Client: The target's only tryptophan sits one residue from its C-terminus, in a mostly helical site. The target is a Bacteroidota protein containing a co-chaperone DjlA N-terminal domain, and the binder is a nanobody.

Target sequence: MSTSPKGRSIKLEHFANLVALAYSDNFLDEQEQAFLSERAEEYGLPADEVQKLIKTADELKFIVPLNEEEKEEQLSDIVYMAMIDGDVHEKEYQLCLAIAEKLGFRKKDLDYVIELTKKLWS

Starting nanobody: QVQLQESGGGLVQAGGSLRLSCVASGRTFHIFAMVWFRQAPGKERKFVAAILKRHTKYAESVKGRFTISRDNAKNTVHLQMNSLKPEDTAVYYCHSEDFRTYADYWGKGTQVTVSS

Predicted starting complex, target first:
Amino acid sequence: MSTSPKGRSIKLEHFANLVALAYSDNFLDEQEQAFLSERAEEYGLPADEVQKLIKTADELKFIVPLNEEEKEEQLSDIVYMAMIDGDVHEKEYQLCLAIAEKLGFRKKDLDYVIELTKKLWS
Amino acid sequence: QVQLQESGGGLVQAGGSLRLSCVASGRTFHIFAMVWFRQAPGKERKFVAAILKRHTKYAESVKGRFTISRDNAKNTVHLQMNSLKPEDTAVYYCHSEDFRTYADYWGKGTQVTVSS
């Protein structure tokens, strides 16, 4: 089992990157916090760890994986999390795009993963 | 240039197990998603199971009995089939999509026959 330097599971590490990026340009408003919490709960993440990450969002740093396979896994995880209830809102899409670009992917790569996820989980 | 090859099919008694493999070969090819389909004689090809990186999905008819997994080091996806039933009899096909090229590929299929 692979863990981050802080002992988080890989799923929590990917969620932490999502939180870190959501915070990086501006303060997390109540709508953004509720959205992140809802997606994390639907994804099955431990509620106490999710709240801890959201409350300490200003201390989080986006961590880019070293290899391509792990970048692809993170991209798939954030897309899966964003689409778990079927809807992709504009803010969710923009956040996924920001993460994809930080990982070195293009918009067309993100759009492809979204479409493939819809095809398999619609 | 990319080829998918299924293996592991055969004849098995009801209640038995088989393990199918789908190996991707060719140039640099990263399995992003792999889908197993099956087709019984005279029927349409039907979804069985899918894996997209670490996320899996199963047809209701196989949940709890079949497990899909991947071995990235060998560029291979497996389908472990337990508690087989005669209605599982079909040709099983793998279908893969290559994230880098957006291209998709099909294998030629492997026969699974479950006798009662």
């Amino acid at each position: 089992m692979s863990t981050s330097p802080k002992g988080r599971s890989i799923k929590l590490e990917h969620f932490a990157n999502l939180v870190a990026l959501a915070y990086s340009d501006n303060f997390l408003d109540e709508q953004e916090q509720a959205f992140l919490s809802e997606r994390a709960e639907e994804y099955g993440l431990p509620a106490d760890e999710v709240q801890k990450l959201i409350k300490t969002a200003d201390e989080l740093k986006f961590i880019v994986p070293l290899n391509e396979e792990e970048k692809e896994e993170q991209l798939s995880d954030i897309v899966y999390m964003a689409m778990i209830d079927g809807d992709v809102h504009e803010k969710e899409y923009q956040l996924c795009l920001a993460i994809a670009e930080k990982l070195g992917f293009r918009k067309k790569d993100l759009d492809y993963v979204i479409e493939l996820t819809k095809k398999l989980w619609s | 240039q990319v080829q998918l090859q299924e293996s592991g099919g055969g004849l098995v008694q009801a209640g038995g197990s088989l393990r199918l493999s789908c190996v991707a070969s060719g140039r640099t090819f990263h399995i992003f998603a792999m889908v197993w389909f099956r087709q019984a004689p005279g029927k349409e090809r039907k979804f069985v199971a899918a894996i997209l990186k670490r996320h899996t999905k199963y047809a209701e008819s196989v949940k709890g009995r079949f497990t899909i997994s991947r071995d990235n080091a060998k560029n291979t996806v497996h389908l472990q089939m337990n508690s087989l039933k005669p209605e599982d009899t079909a040709v099983y096909y793998c279908h893969s999509e290559d994230f880098r090229t957006y291209a998709d590929y099909w294998g030629k299929g492997t026969q699974v026959t479950v006798s009662s």

Consultant: That tryptophan is the target's Trp121, and its Leu116 and Leu120 add to the hydrophobic surface. Elsewhere the site offers acidic Glu72, Glu73 and Asp77. Numbering runs sequentially along each chain, with no antibody scheme. Every structure and binding change here is computed, with no measurement to confirm it.

Client: Is R54F, in the nanobody's CDR2, expected to increase affinity for the target?

Consultant: No; essentially no change is expected. Arg54 forms salt bridges with the target's Glu73 and Asp77. With phenylalanine the pose shifts, and the ring meets the target's Phe35, Glu38 and Arg39. New packing may offset the lost charge pairs. The starting design remains the incumbent, our best so far.

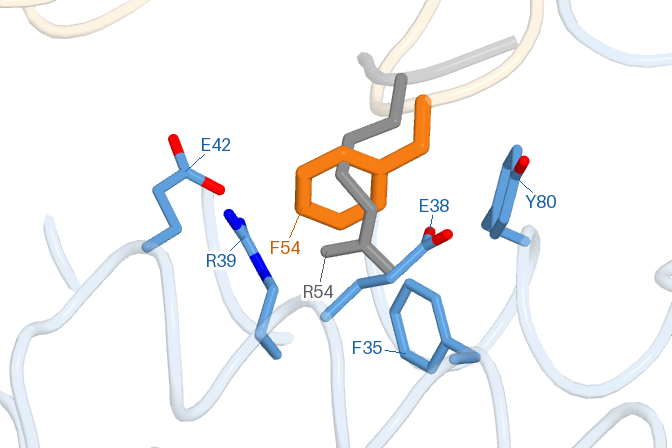
R54F, with the old binder overlaid on the new pose, shows the old side chain in gray, the new in orange, and target residues including Phe35, Glu38 and Arg39 in blue. These views use one predicted model apiece and draw its polar contacts as dashes; some don't hold up in repeat predictions, and the text doesn't count them.

Client: How would you tag the K57N variant, also in CDR2: better, worse or tie?

Consultant: Better, by prediction, and it becomes the incumbent. Like the lysine, Asn57 hydrogen-bonds to the backbone of the target's Leu120 and rests against Trp121. Leu120 also trades contact with the binder's Leu52 for Val35. Perhaps a shorter, neutral side chain makes the same bond with less flexibility to lose.

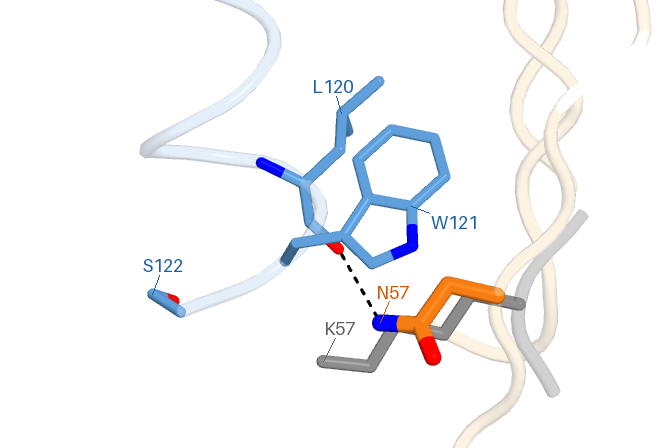
K57N is shown with target residues Leu120, Trp121 and Ser122.

Client: Suppose I say R100Y, in CDR3, would impair recognition of the target. True?

Consultant: Not true; predicted recognition stays steady. Arg100 only grazes the target's Glu68 and Glu72. Tyr100 lies against Glu72 and hydrogen-bonds to it, but this brings no clear advantage, so arginine stays.

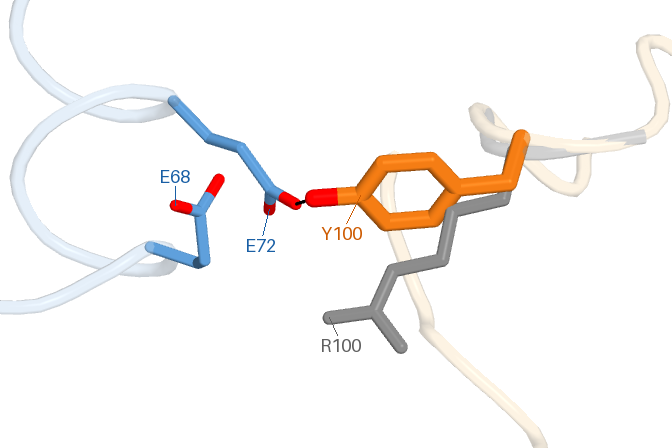
R100Y is shown with target residues Glu68 and Glu72.

Client: True or false: compared with the incumbent, D98Q in CDR3 changes binding very little.

Consultant: True, as modelled. Neither aspartate nor glutamine keeps a lasting contact with the target, which may explain the tie. The incumbent stands.

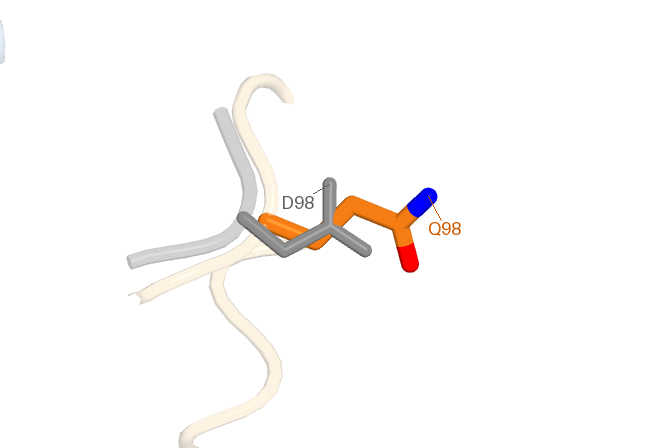
D98Q is shown with no target residue near enough to draw.

Client: Does the F32L variant, in CDR1, hold on to the target more tightly?

Consultant: Seemingly not; its predicted grip stays similar. Phe32 touches the target's Glu72, Val113 and Leu116, while leucine keeps Leu116 and reaches Tyr112. Another sizeable hydrophobic side chain apparently serves, though the incumbent keeps phenylalanine.

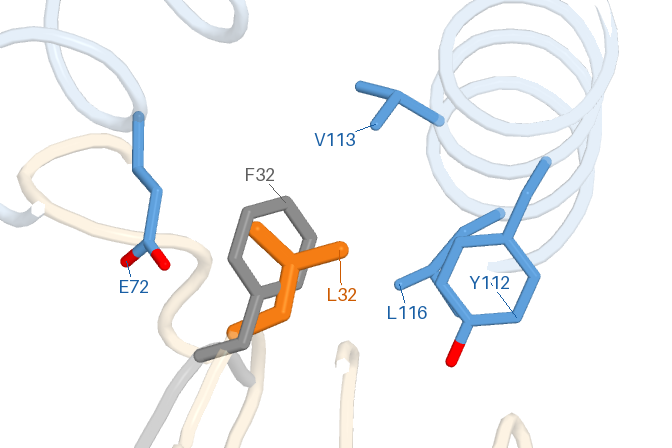
F32L is shown with target residues Glu72, Tyr112, Val113 and Leu116.

Client: Is Y102L, in CDR3, expected to raise affinity?

Consultant: No; a decrease is expected, so it is dropped. Tyr102 lies against the target's Lys108 and Tyr112 and hydrogen-bonds to Asp109. Leucine retains only Tyr112, suggesting that the ring's reach, its hydroxyl or both matter.

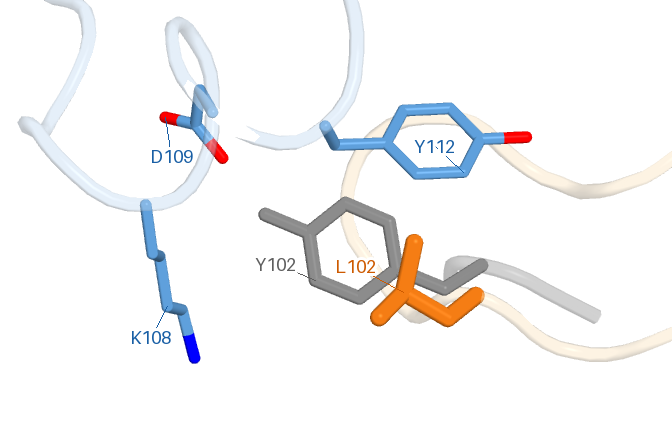
Y102L is shown with target residues Lys108, Asp109 and Tyr112.

Client: Which tag fits the F99Y variant, in CDR3: better, worse or tie?

Consultant: Better, in the prediction. Phe99 nestles among the target's Glu72, Leu75, Phe105, Asp109, Tyr112 and Val113. Tyrosine gives up Leu75 and Val113 but keeps the rest and adds a hydrogen bond to Glu72. Its hydroxyl plausibly suits a pocket with an acidic rim. The incumbent now carries K57N/F99Y.

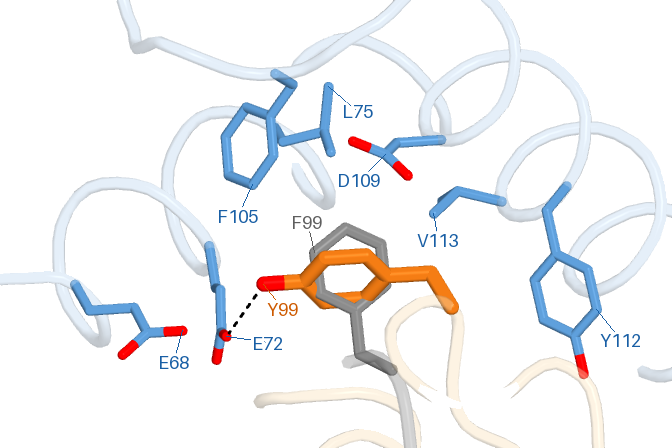
F99Y is shown with target residues including Glu72, Phe105, Asp109 and Tyr112.

Client: Y99E, at that same position, would impair recognition. True?

Consultant: True; predicted recognition is greatly impaired. Glutamate touches only the target's Tyr112, losing Phe105, Asp109 and the bond to Glu72. Removing the ring and bringing negative charge near two acidic residues probably both hurt. Tyr99 stays.

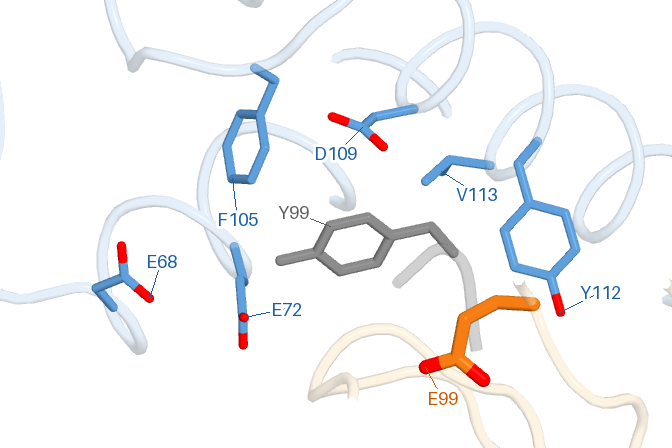
Y99E is shown with target residues including Glu72, Phe105, Asp109 and Tyr112.

Client: True or false: K53E, in CDR2, makes little difference to binding.

Consultant: False; modelled binding deteriorates. Both side chains lie along the target's Glu72, Glu73 and Ser76, but lysine's salt bridge to Glu72 gives way to like charges facing each other. Repulsion and the lost bridge are the likely costs, and lysine is retained.

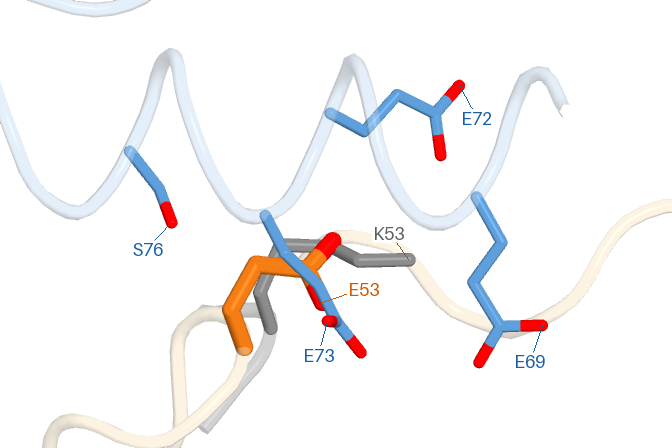
K53E is shown with target residues Glu69, Glu72, Glu73 and Ser76.

Client: Does R100Y, made on the present incumbent, tighten the hold on the target?

Consultant: Seemingly not; its predicted grip loosens sharply, and it is discarded. Arg100 still only skims the target's Glu68 and Glu72, but now Tyr100 finds no stable contact, and the binder's Tyr99 loses its packing against Glu72. This substitution tied beside Phe99, so the neighbouring tyrosines may interfere with each other.

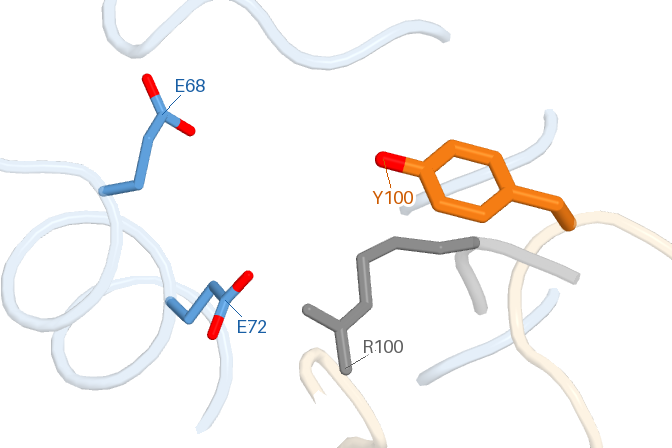
R100Y is shown on this background with target residues Glu68 and Glu72.

Client: Should we expect D98T, in CDR3, to increase affinity?

Consultant: No; a decrease is expected, so aspartate stays. Asp98 brushes the target's Tyr112, whereas Thr98 makes a backbone hydrogen bond to it, and the binder's Arg100 gains a salt bridge with the target's Asp109. These contacts do not explain the decline.

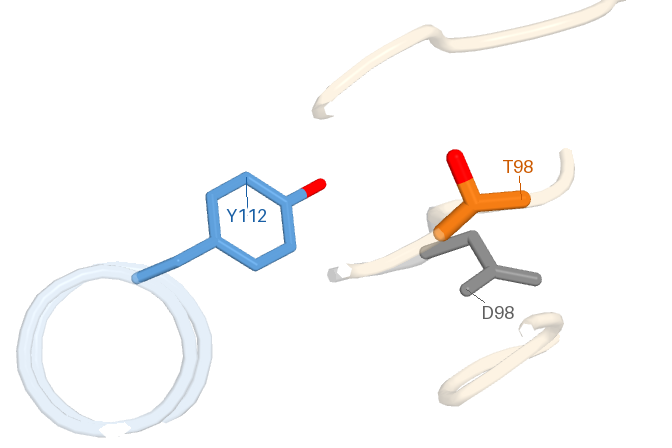
D98T is shown with target residue Tyr112.

Client: Is the K53P variant, in CDR2, better, worse or a tie?

Consultant: Worse, by a wide predicted margin. Proline still touches the target's Glu72, Glu73 and Ser76 but cannot form the salt bridge, and the binder's Leu52 loses the target's Leu116. Since it is so costly without any like-charge repulsion, proline may also distort the loop. Lys53 remains.

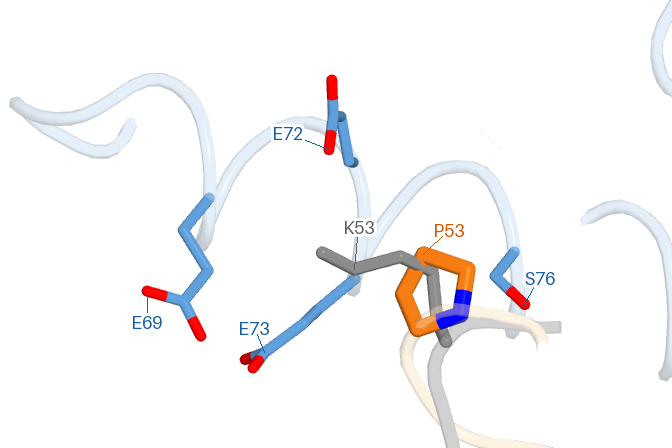
K53P is shown with target residues Glu69, Glu72, Glu73 and Ser76.

Client: F32K, in CDR1, would impair recognition. Is that true?

Consultant: True; a severe impairment is predicted, and the incumbent stands. Phe32 sits against the target's Glu72, Val113 and Leu116, but the lysine variant cannot be placed reliably, so its contacts are unknown. A charge presumably fits poorly beside valine and leucine, even with a glutamate nearby.

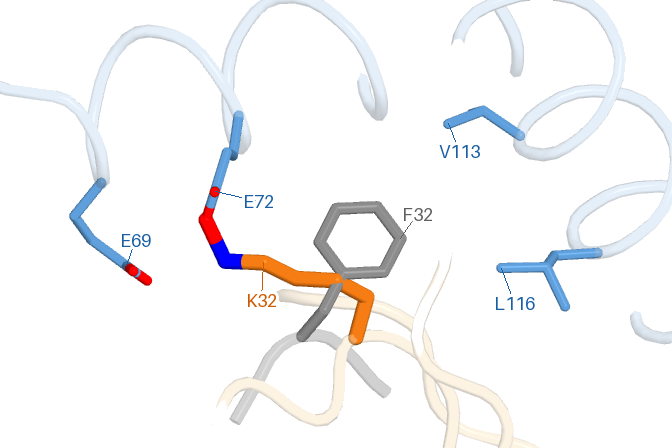
F32K is shown with target residues Glu69, Glu72, Val113 and Leu116.

Client: True or false: H55I, in CDR2, leaves binding much as it is.

Consultant: False; computed binding deteriorates greatly. His55 fits among the target's Tyr43, Ser76, Tyr80 and Trp121 and hydrogen-bonds to Asp77. Isoleucine meets only Tyr80 and Leu120. A flat, polar ring seems to satisfy both the aromatic neighbours and the aspartate, so histidine stays.

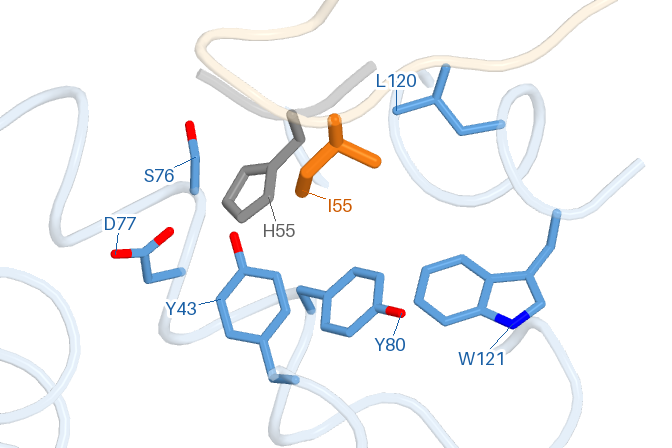
H55I is shown with target residues including Tyr43, Asp77, Tyr80 and Trp121.

Client: Does the F32A variant, in CDR1, hold on more tightly?

Consultant: Seemingly not; its modelled grip is far looser, and it is set aside. Alanine keeps none of phenylalanine's contacts, and the binder's Leu52, His55 and Asn57 all lose the target's Trp121. Given that leucine ties and lysine fares badly, hydrophobic bulk here probably helps seat CDR2 as well.

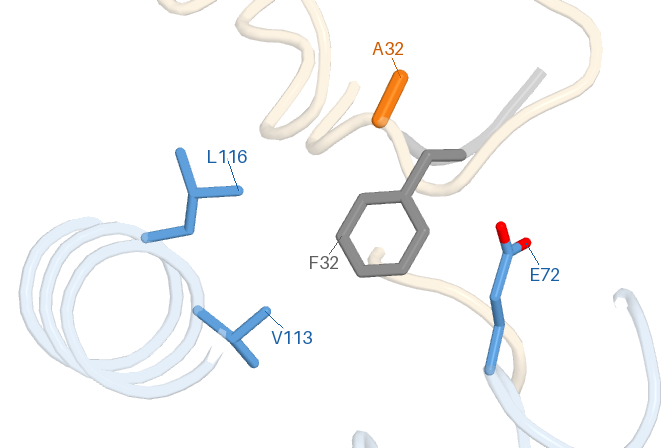
F32A is shown with target residues Glu72, Val113 and Leu116.

Client: Is an affinity increase expected from A33G, also in CDR1?

Consultant: No; a large decrease is expected, so alanine stays. Ala33 has only a glancing contact with the target's Leu116, and glycine has no steady one. That hardly explains so large a drop; added backbone flexibility might unsettle the neighbouring Phe32.

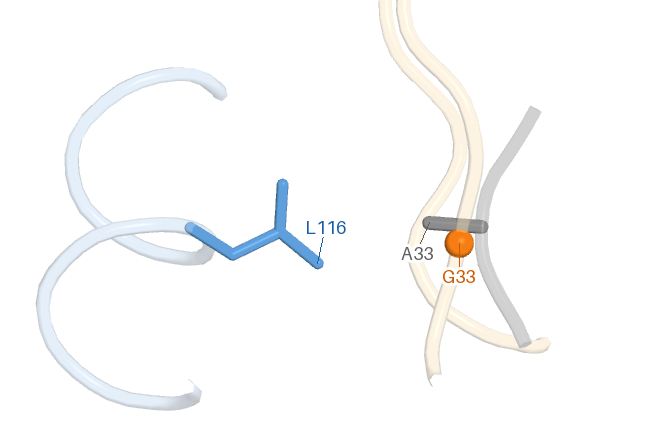
A33G is shown with target residue Leu116.

Client: What tag goes on the T56S variant, in CDR2: better, worse or tie?

Consultant: A predicted tie. Threonine and serine both just brush the target's Trp121, so the methyl group seems to contribute little. The incumbent is unchanged.

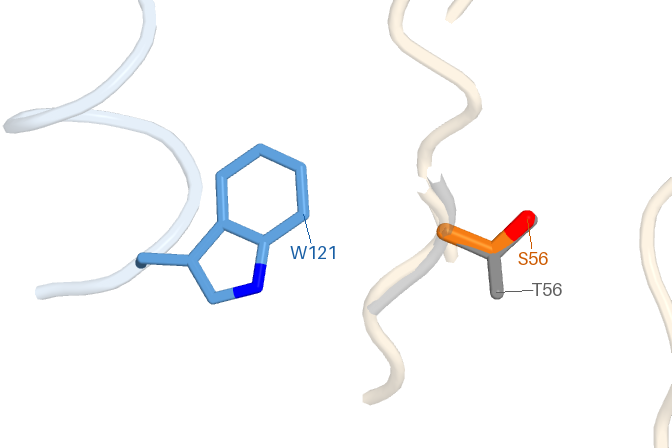
T56S is shown with target residue Trp121.

Client: Which design comes out best overall?

Consultant: The K57N/F99Y variant. It is predicted to bind far better than the starting nanobody, though the modelled interface carries only moderate confidence.

Final nanobody: QVQLQESGGGLVQAGGSLRLSCVASGRTFHIFAMVWFRQAPGKERKFVAAILKRHTNYAESVKGRFTISRDNAKNTVHLQMNSLKPEDTAVYYCHSEDYRTYADYWGKGTQVTVSS

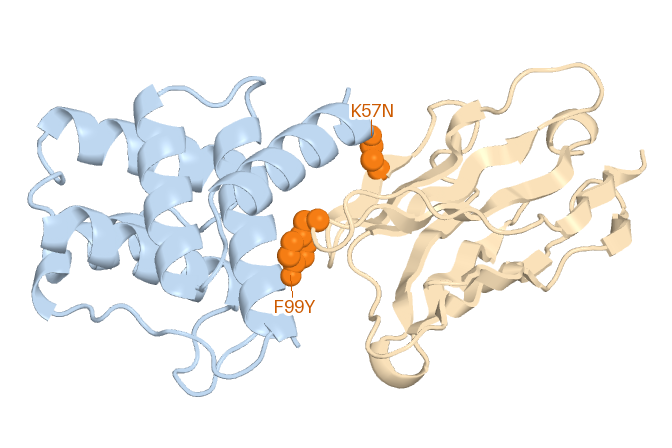
The whole final complex shows the target in pale blue and the binder in pale orange, with the K57N/F99Y side chains as orange spheres.

Client: What does this target want from a binder?

Consultant: The predictions favor a large hydrophobic side chain, phenylalanine or leucine, at binder position 32 against the target's Leu116, with alanine kept at 33. In CDR2 they favor Lys53 paired with the target's Glu72, His55 between its aromatics and Asp77, and Asn57 bonded to its Leu120 backbone. In CDR3 they favor tyrosines at 99 and 102, whose rings meet the target's Tyr112 while they hydrogen-bond to its Glu72 and Asp109 respectively.

They disfavor glutamate at binder positions 53 and 99, proline at 53, lysine or alanine at 32, glycine at 33, and aliphatic replacements for the rings at 55 and 102. Even lightly engaged positions need care: serine is tolerated at 56, but threonine at 98 and tyrosine at 100 both weaken predicted binding once Tyr99 is in place.